The target is a DUF982 domain-containing protein from Rhizobium: MPNDAWDAPVNVSFPHLDRQIVSGPFEAMTCLTDRWPNMSGLKFLRARMACKAALDGRLPAHDARAVFIEAVDEAGGRTH

The starting binder is an antibody Fv: VH: DVQLQESGPSLVKPSQTLSLTCSVTGDSVTSGAWSWIRKFPGNRLEYMGFVDPGGGTNYNPSLKSRISITRDTSKNQYYLDLNSVTTEDTATYYCANQSMDYWGQGTLVTVSA VL: DIVLTQSPATLSVTPGNSVSLSCRASQSIGSSLHWYQQKSHESPRLLIKYARYLYSGIPSRFSGSGSGTDFTLSINSVETEDFGMYFCQQDEILPSTFGGGTKLEIK

Computed backbone of the complex, before any changes:
Amino acid sequence: MPNDAWDAPVNVSFPHLDRQIVSGPFEAMTCLTDRWPNMSGLKFLRARMACKAALDGRLPAHDARAVFIEAVDEAGGRTH
Amino acid sequence: DVQLQESGPSLVKPSQTLSLTCSVTGDSVTSGAWSWIRKFPGNRLEYMGFVDPGGGTNYNPSLKSRISITRDTSKNQYYLDLNSVTTEDTATYYCANQSMDYWGQGTLVTVSA
Amino acid sequence: DIVLTQSPATLSVTPGNSVSLSCRASQSIGSSLHWYQQKSHESPRLLIKYARYLYSGIPSRFSGSGSGTDFTLSINSVETEDFGMYFCQQDEILPSTFGGGTKLEIK
């Protein structure tokens, strides 16, 4: 795991996908790249930007977590 | 885990449509984002495009008028169609997920009269 | 399109020595630069994601660094199985593009 992992991972479920555990910005980018149901929403774009910034060290990993959760909600997923 | 395998003809005539199939196992074709990449003679790689889980596509502009990527959920396959090929389309074609950590073995397609 | 320029084109090395491979982007791509190895008759193998994150299962002698336009793949103590082609790839700005490759060969 990258040392930028979130203190609390995000459990993500979409209607057509198995539940996924997203433990930090790296795993979030994987999800946003491979698993996102529709790659065109405003929160989706913000989440990609925030997670990339976190990976680059320009944004705290925790701030990217909040933005990622908003993107899951926009895409019709649920978080736990 | 996820496995990808290309299939299709190895020889295509100029002006025809190159059609390839990627068979996906270990994942659902509708749950992932899937790409086509090609490698020309001389080791030049070109990213061709992808289809996302919702069925949306994004194509390299250099191929936009000629390329189509589609899926068949019942067969768990996705496809490349490249129209109006020329000898310059001779390449090894790979399927891969969009993160490009899973690749097929590649299939050489030669375009020749 | 973003041009990725890899240098040198060919790098000859004696096993046990260390090497660095360069990839330079025509404009800033942040850290969205990924490294692949491809041996003869094989598919590309992901080594490094996002400039510096070692992919699962890749030996720790591989490492990556850089941000913006200048990126480096380093191999500490090259082993015989490391010879082959190395490609960088960016996906910050669509379309995704690849570098022209560096051939790592035995000296």

The heavy chain meets the end of a target helix, at Thr33, Asp34 and Arg35, and the following loop through Met39. The light chain meets target Asp4, Phe26, Met29 and a helical stretch bearing Lys52, Leu55 and Asp56. Numbering is sequential along each chain; antibody residues are labelled heavy or light, and all others belong to the target.

All structures and binding outcomes here are computed, and none has been measured. Each variant is made from the template, the best design so far, and compared with it.

## Variant 1: heavy 32 and 98

Heavy G32R with heavy Q98L is predicted to enhance affinity. Where glycine scarcely reached the target, heavy Arg32 forms a salt bridge with Asp34 and lies against Arg35, despite their like charges. Heavy Leu98 keeps glutamine's Thr33 contact and backbone hydrogen bond to Asp34, and adds nonpolar contact with Met39. Either substitution could explain the gain, and both enter the template.

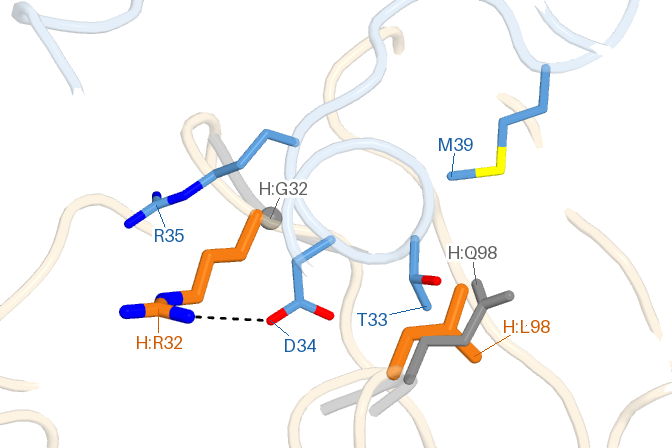
Heavy G32R and Q98L beside target Thr33, Asp34, Arg35 and Met39, with old side chains gray, new ones orange and target residues blue. Each close-up shows one of several predicted models, with close polar atoms joined by dashes; the discussion ignores those that don't recur across predictions.

## Variant 2: heavy 97, light 50

For heavy N97L with light Y50F, predicted binding is much lower, and no reliable pose emerges. Leucine cannot reproduce the side-chain hydrogen bond from heavy Asn97 to Asp34. Phenylalanine retains the ring that light Tyr50 sets against Phe26, Met29 and Leu55, so the heavy substitution is the likelier, though unproven, cause.

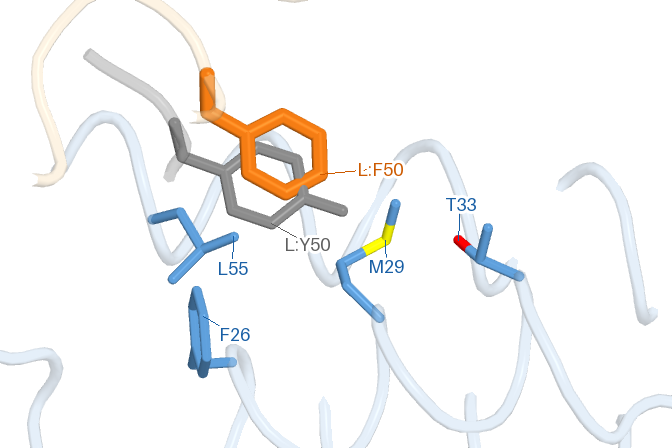
Light Y50F with target Phe26, Met29, Thr33 and Leu55.

## Variant 3: heavy 27 and 98

After heavy D27Y and heavy L98I, computed affinity is sharply reduced, and the docking is uncertain. Tyrosine lacks the charge that pairs heavy Asp27 with Arg35. Isoleucine branches closer to the backbone than leucine and may fit less well beside Thr33 and Met39.

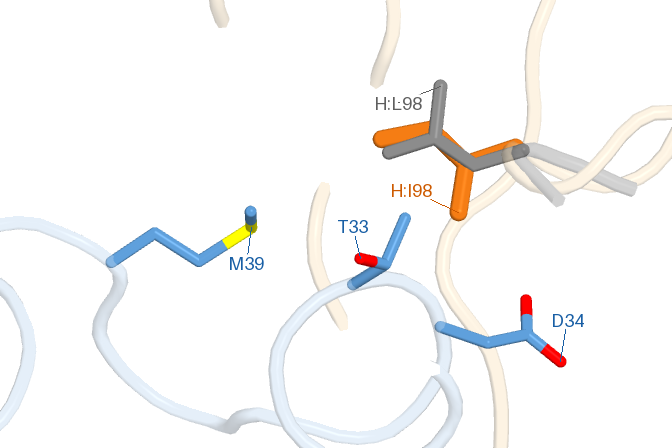
Heavy L98I with target Thr33, Asp34 and Met39.

## Variant 4: heavy 31 and 50

Were the template to take on heavy S31R and heavy F50L, the expected result would be a large loss of binding. Heavy Arg31 reaches Leu17 and keeps the backbone hydrogen bond to Arg35, but loses the one made by serine's hydroxyl. Heavy Leu50 gives up phenylalanine's contact with Met39 and finds no stable replacement.

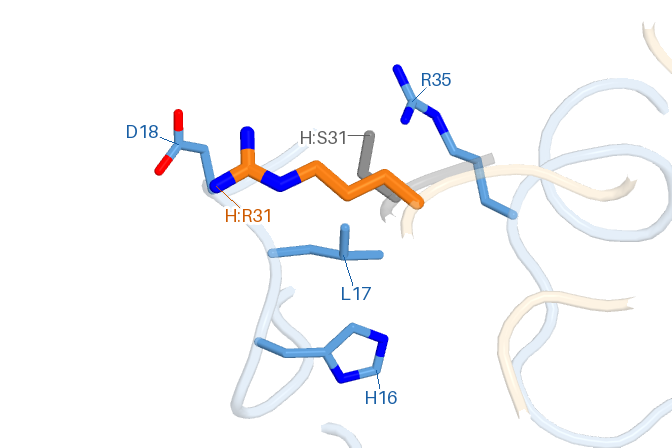
Heavy S31R with target His16, Leu17, Asp18 and Arg35.

## Variant 5: heavy 32, light 52

Heavy R32L with light R52K is predicted to reduce affinity greatly, leaving no trustworthy pose. Leucine cannot form the salt bridge to Asp34. Lysine preserves the charge of light Arg52, but may be too short to maintain its hydrogen bond to the Leu55 backbone.

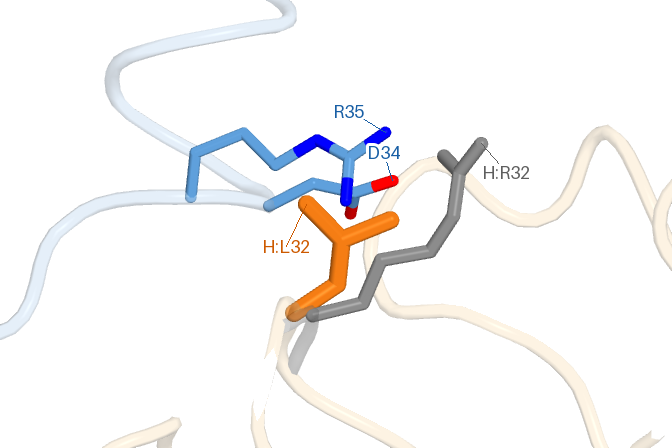
Heavy R32L, overlaid on the template's pose, with target Asp34 and Arg35.

## Variant 6: heavy 97, light 32

For heavy N97F with light S32K, modelled binding is far lower, and the antibody cannot be placed with confidence. Phenylalanine, like leucine, offers Asp34 no side-chain hydrogen bond. Light Ser32 only grazes target Lys52, and a lysine here could repel it.

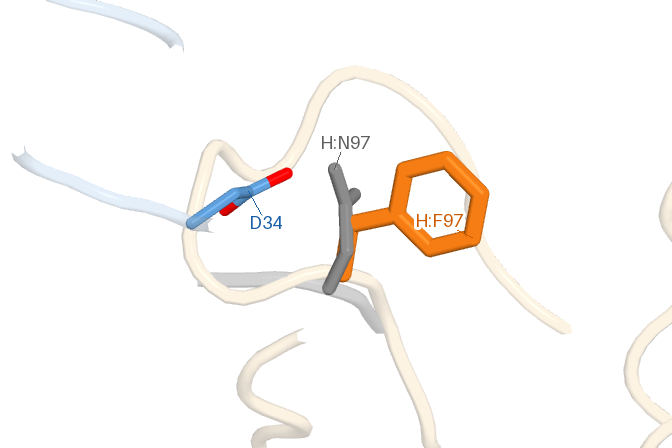
Heavy N97F, overlaid on the template's pose, with target Asp34.

## Variant 7: light 52 and 92

After light R52K and light E92L, predicted affinity is severely reduced, again without a dependable pose. Leucine removes the charge that pairs light Glu92 with target Lys52. Light R52K may also weaken the hold on Leu55, but it is never tested alone.

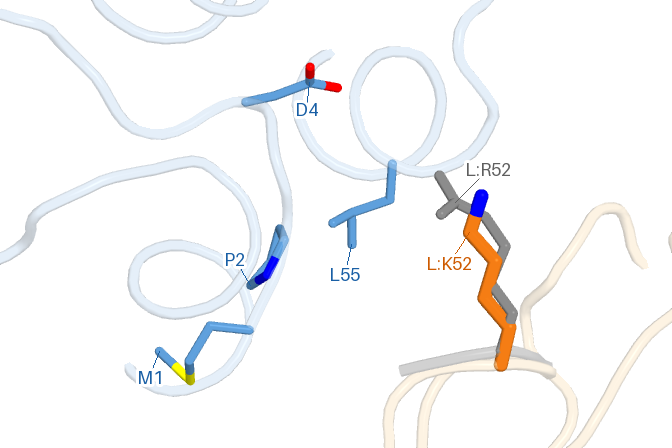
Light R52K with target Met1, Pro2, Asp4 and Leu55.

## Variant 8: heavy 53, light 53

Adopting heavy P53V and light Y53R is expected to improve binding. Proline lay against Arg35 and Trp36; heavy Val53 touches His16, Arg35 and Pro37. Light Arg53 replaces tyrosine's hydrogen bond to Asp4 with a salt bridge, keeping Phe26 but releasing Leu55. Nearby, light Arg52 pairs with Asp56 and light Tyr55 meets Phe26. These gains appear to outweigh the loss of Met39 contact by heavy Phe50 and heavy Asp52. Both substitutions are carried forward.

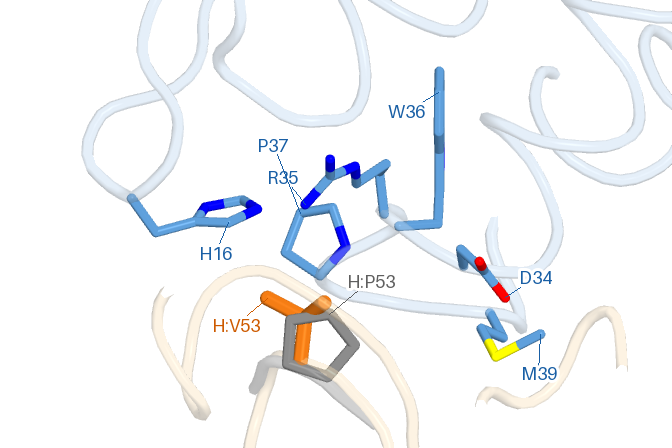
Heavy P53V with target His16, Arg35, Trp36 and Pro37.

## Variant 9: heavy 31, light 49

Heavy S31Y with light K49Y is predicted to weaken binding markedly, and yields no credible pose. Tyrosine, like arginine, is probably too large to mimic the hydrogen bond from heavy Ser31 to Arg35. Light Lys49 rests against Phe26, where a rigid ring may fit poorly.

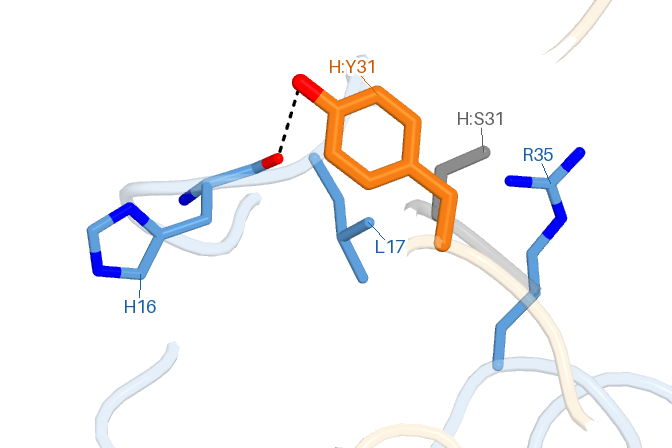
Heavy S31Y with target His16, Leu17 and Arg35.

## Variant 10: heavy 32 and 99

For heavy R32E with heavy S99Y, computed binding is much lower, and the antibody docks differently. Both original residues engaged Asp34, which glutamate would repel and tyrosine might crowd. Heavy Glu32 instead pairs with Arg58, while heavy Tyr99 lies against Met49, Ala50, Ala53 and Leu59. These new contacts apparently do not compensate.

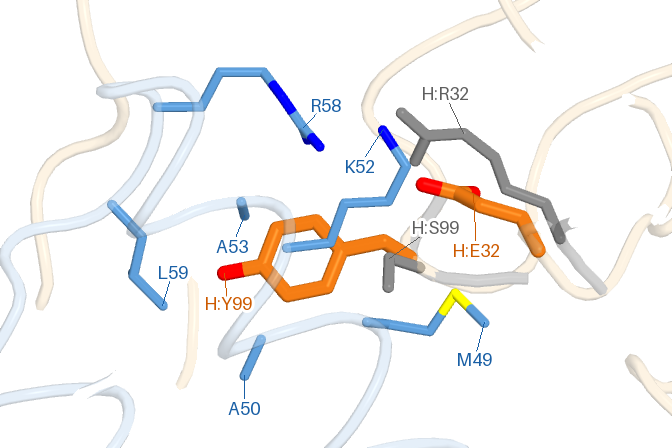
Heavy R32E and S99Y among target Met49, Lys52, Arg58 and Leu59, with the template overlaid on the variant's pose.

## Variant 11: heavy 98 and 99

After heavy L98I and heavy S99T, modelled affinity is greatly reduced. Both new residues touch Thr33, but neither keeps its predecessor's hydrogen bonding to Asp34, and heavy Asn97 loses its hold there too. Adjacent β-branched side chains may distort the loop, so even chemically conservative substitutions can be costly.

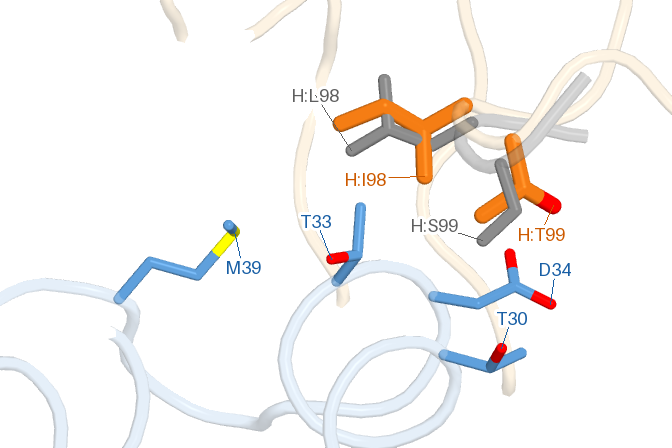
Heavy L98I and S99T with target Thr30, Thr33, Asp34 and Met39.

## Variant 12: light 32 and 49

Introducing light S32R and light K49D would bring a large predicted loss of binding, with no convincing pose. Arginine again puts positive charge near target Lys52. Aspartate reverses the charge of light Lys49 and lacks the long aliphatic stem that can lie against Phe26.

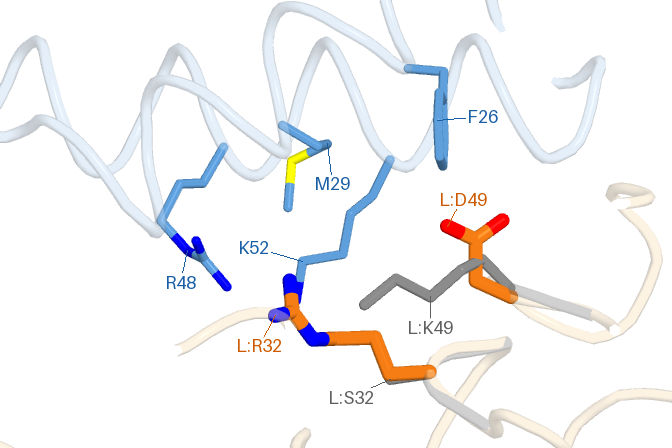
Light S32R and K49D, overlaid on the template's pose, with target Phe26, Met29, Arg48 and Lys52.

## Variant 13: heavy 99, light 53

Heavy S99K with light R53N is predicted to reduce affinity substantially. Heavy Lys99 touches Thr30 and retains the backbone hydrogen bond to Asp34, but loses the side-chain bond and forms no salt bridge. Light Asn53 still meets Phe26 but no longer pairs with Asp4, and light Tyr55 leaves Phe26.

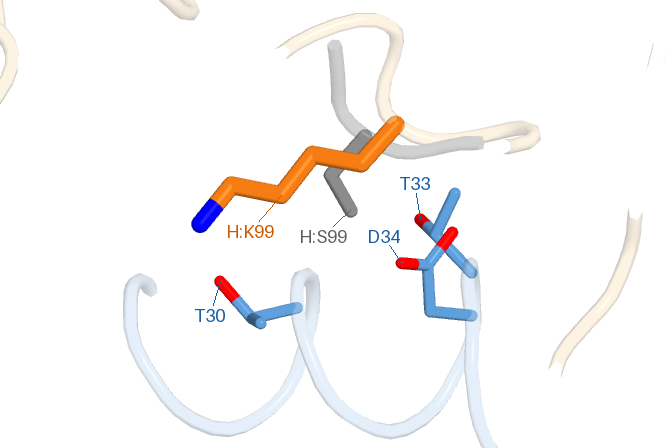
Heavy S99K with target Thr30, Thr33 and Asp34.

## Variant 14: heavy 52, light 31

For heavy D52A with light S31L, predicted binding is higher. Heavy Ala52 sits against Met39, which aspartate hardly touched. Heavy Phe50 also regains Met39, and heavy Gly54 makes a backbone hydrogen bond with Pro37. Light Leu31 trades serine's hydrogen bond to Asp56 for packing against Leu55 and Asp56. Nonpolar side chains plausibly suit both patches, and the pair joins the template.

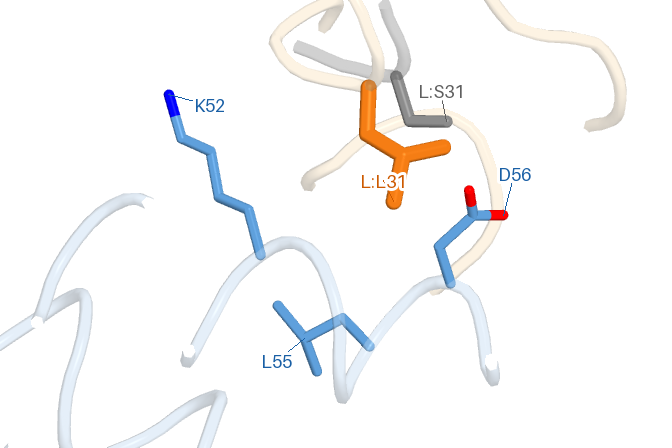
Light S31L with target Lys52, Leu55 and Asp56.

## Variant 15: heavy 99, light 53

After heavy S99N and light R53M, computed affinity is essentially unchanged. Heavy Asn99 keeps only the backbone hydrogen bond to Asp34. Light Met53 forfeits the Asp4 salt bridge but spreads across Pro2, Asn3, Phe26 and Leu55, which may offset the losses. Neither lost interaction therefore seems indispensable. The template stays as it is.

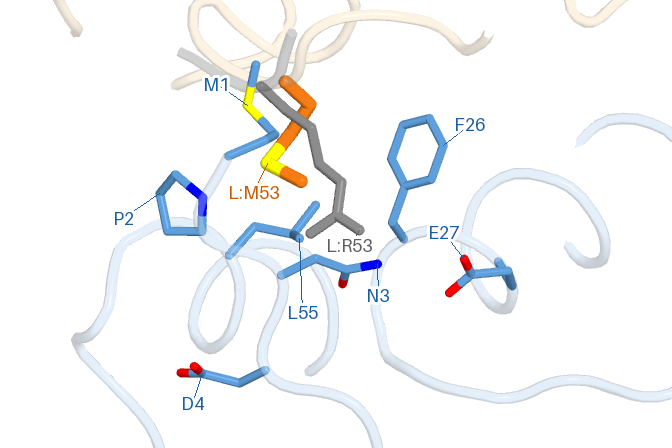
Light R53M with target Pro2, Asn3, Asp4, Phe26 and Leu55.

## What the target favors

The best design is variant 14: VH: DVQLQESGPSLVKPSQTLSLTCSVTGDSVTSRAWSWIRKFPGNRLEYMGFVAVGGGTNYNPSLKSRISITRDTSKNQYYLDLNSVTTEDTATYYCANLSMDYWGQGTLVTVSA VL: DIVLTQSPATLSVTPGNSVSLSCRASQSIGLSLHWYQQKSHESPRLLIKYARRLYSGIPSRFSGSGSGTDFTLSINSVETEDFGMYFCQQDEILPSTFGGGTKLEIK

It carries heavy G32R, D52A, P53V and Q98L with light S31L and Y53R. Its interface is modelled with confidence, and it is predicted to bind far better than the starting antibody.

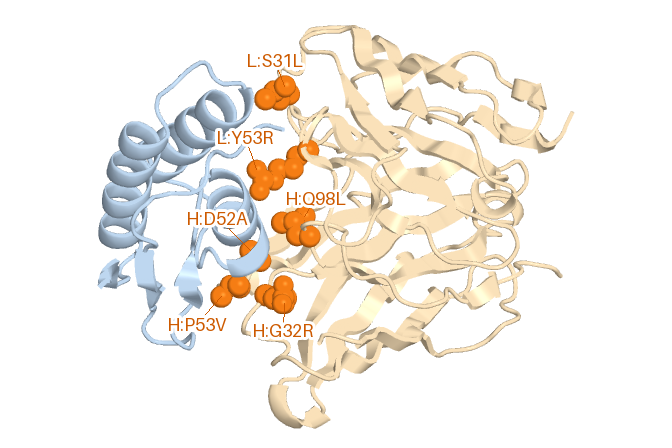
The final complex, target pale blue and binder pale orange, with side chains that differ from the start as orange spheres.

Because substitutions come in pairs, preferences at single positions remain inferences. The predictions favor surrounding Asp34 with heavy Arg32, heavy Asn97 and a compact polar residue at heavy 99, serine or possibly asparagine. Arg35 is served by heavy Asp27 and heavy Ser31. The surface from Thr33 to Met39 suits nonpolar side chains: heavy Phe50, Ala52, Val53 and Leu98.

On the light side, the models favor light Lys49 and Tyr50 against Phe26, light Leu31 against Leu55, and salt bridges from light Arg52 to Asp56 and light Glu92 to target Lys52. Light 53 suits a long side chain, either arginine reaching Asp4 or methionine packing more broadly.

The predictions argue against bulk at heavy 31, nonpolar residues at heavy 97, β-branching at heavy 98 or 99, long or aromatic side chains at heavy 99, positive charge at light 32, and removing a salt bridge without compensating contact.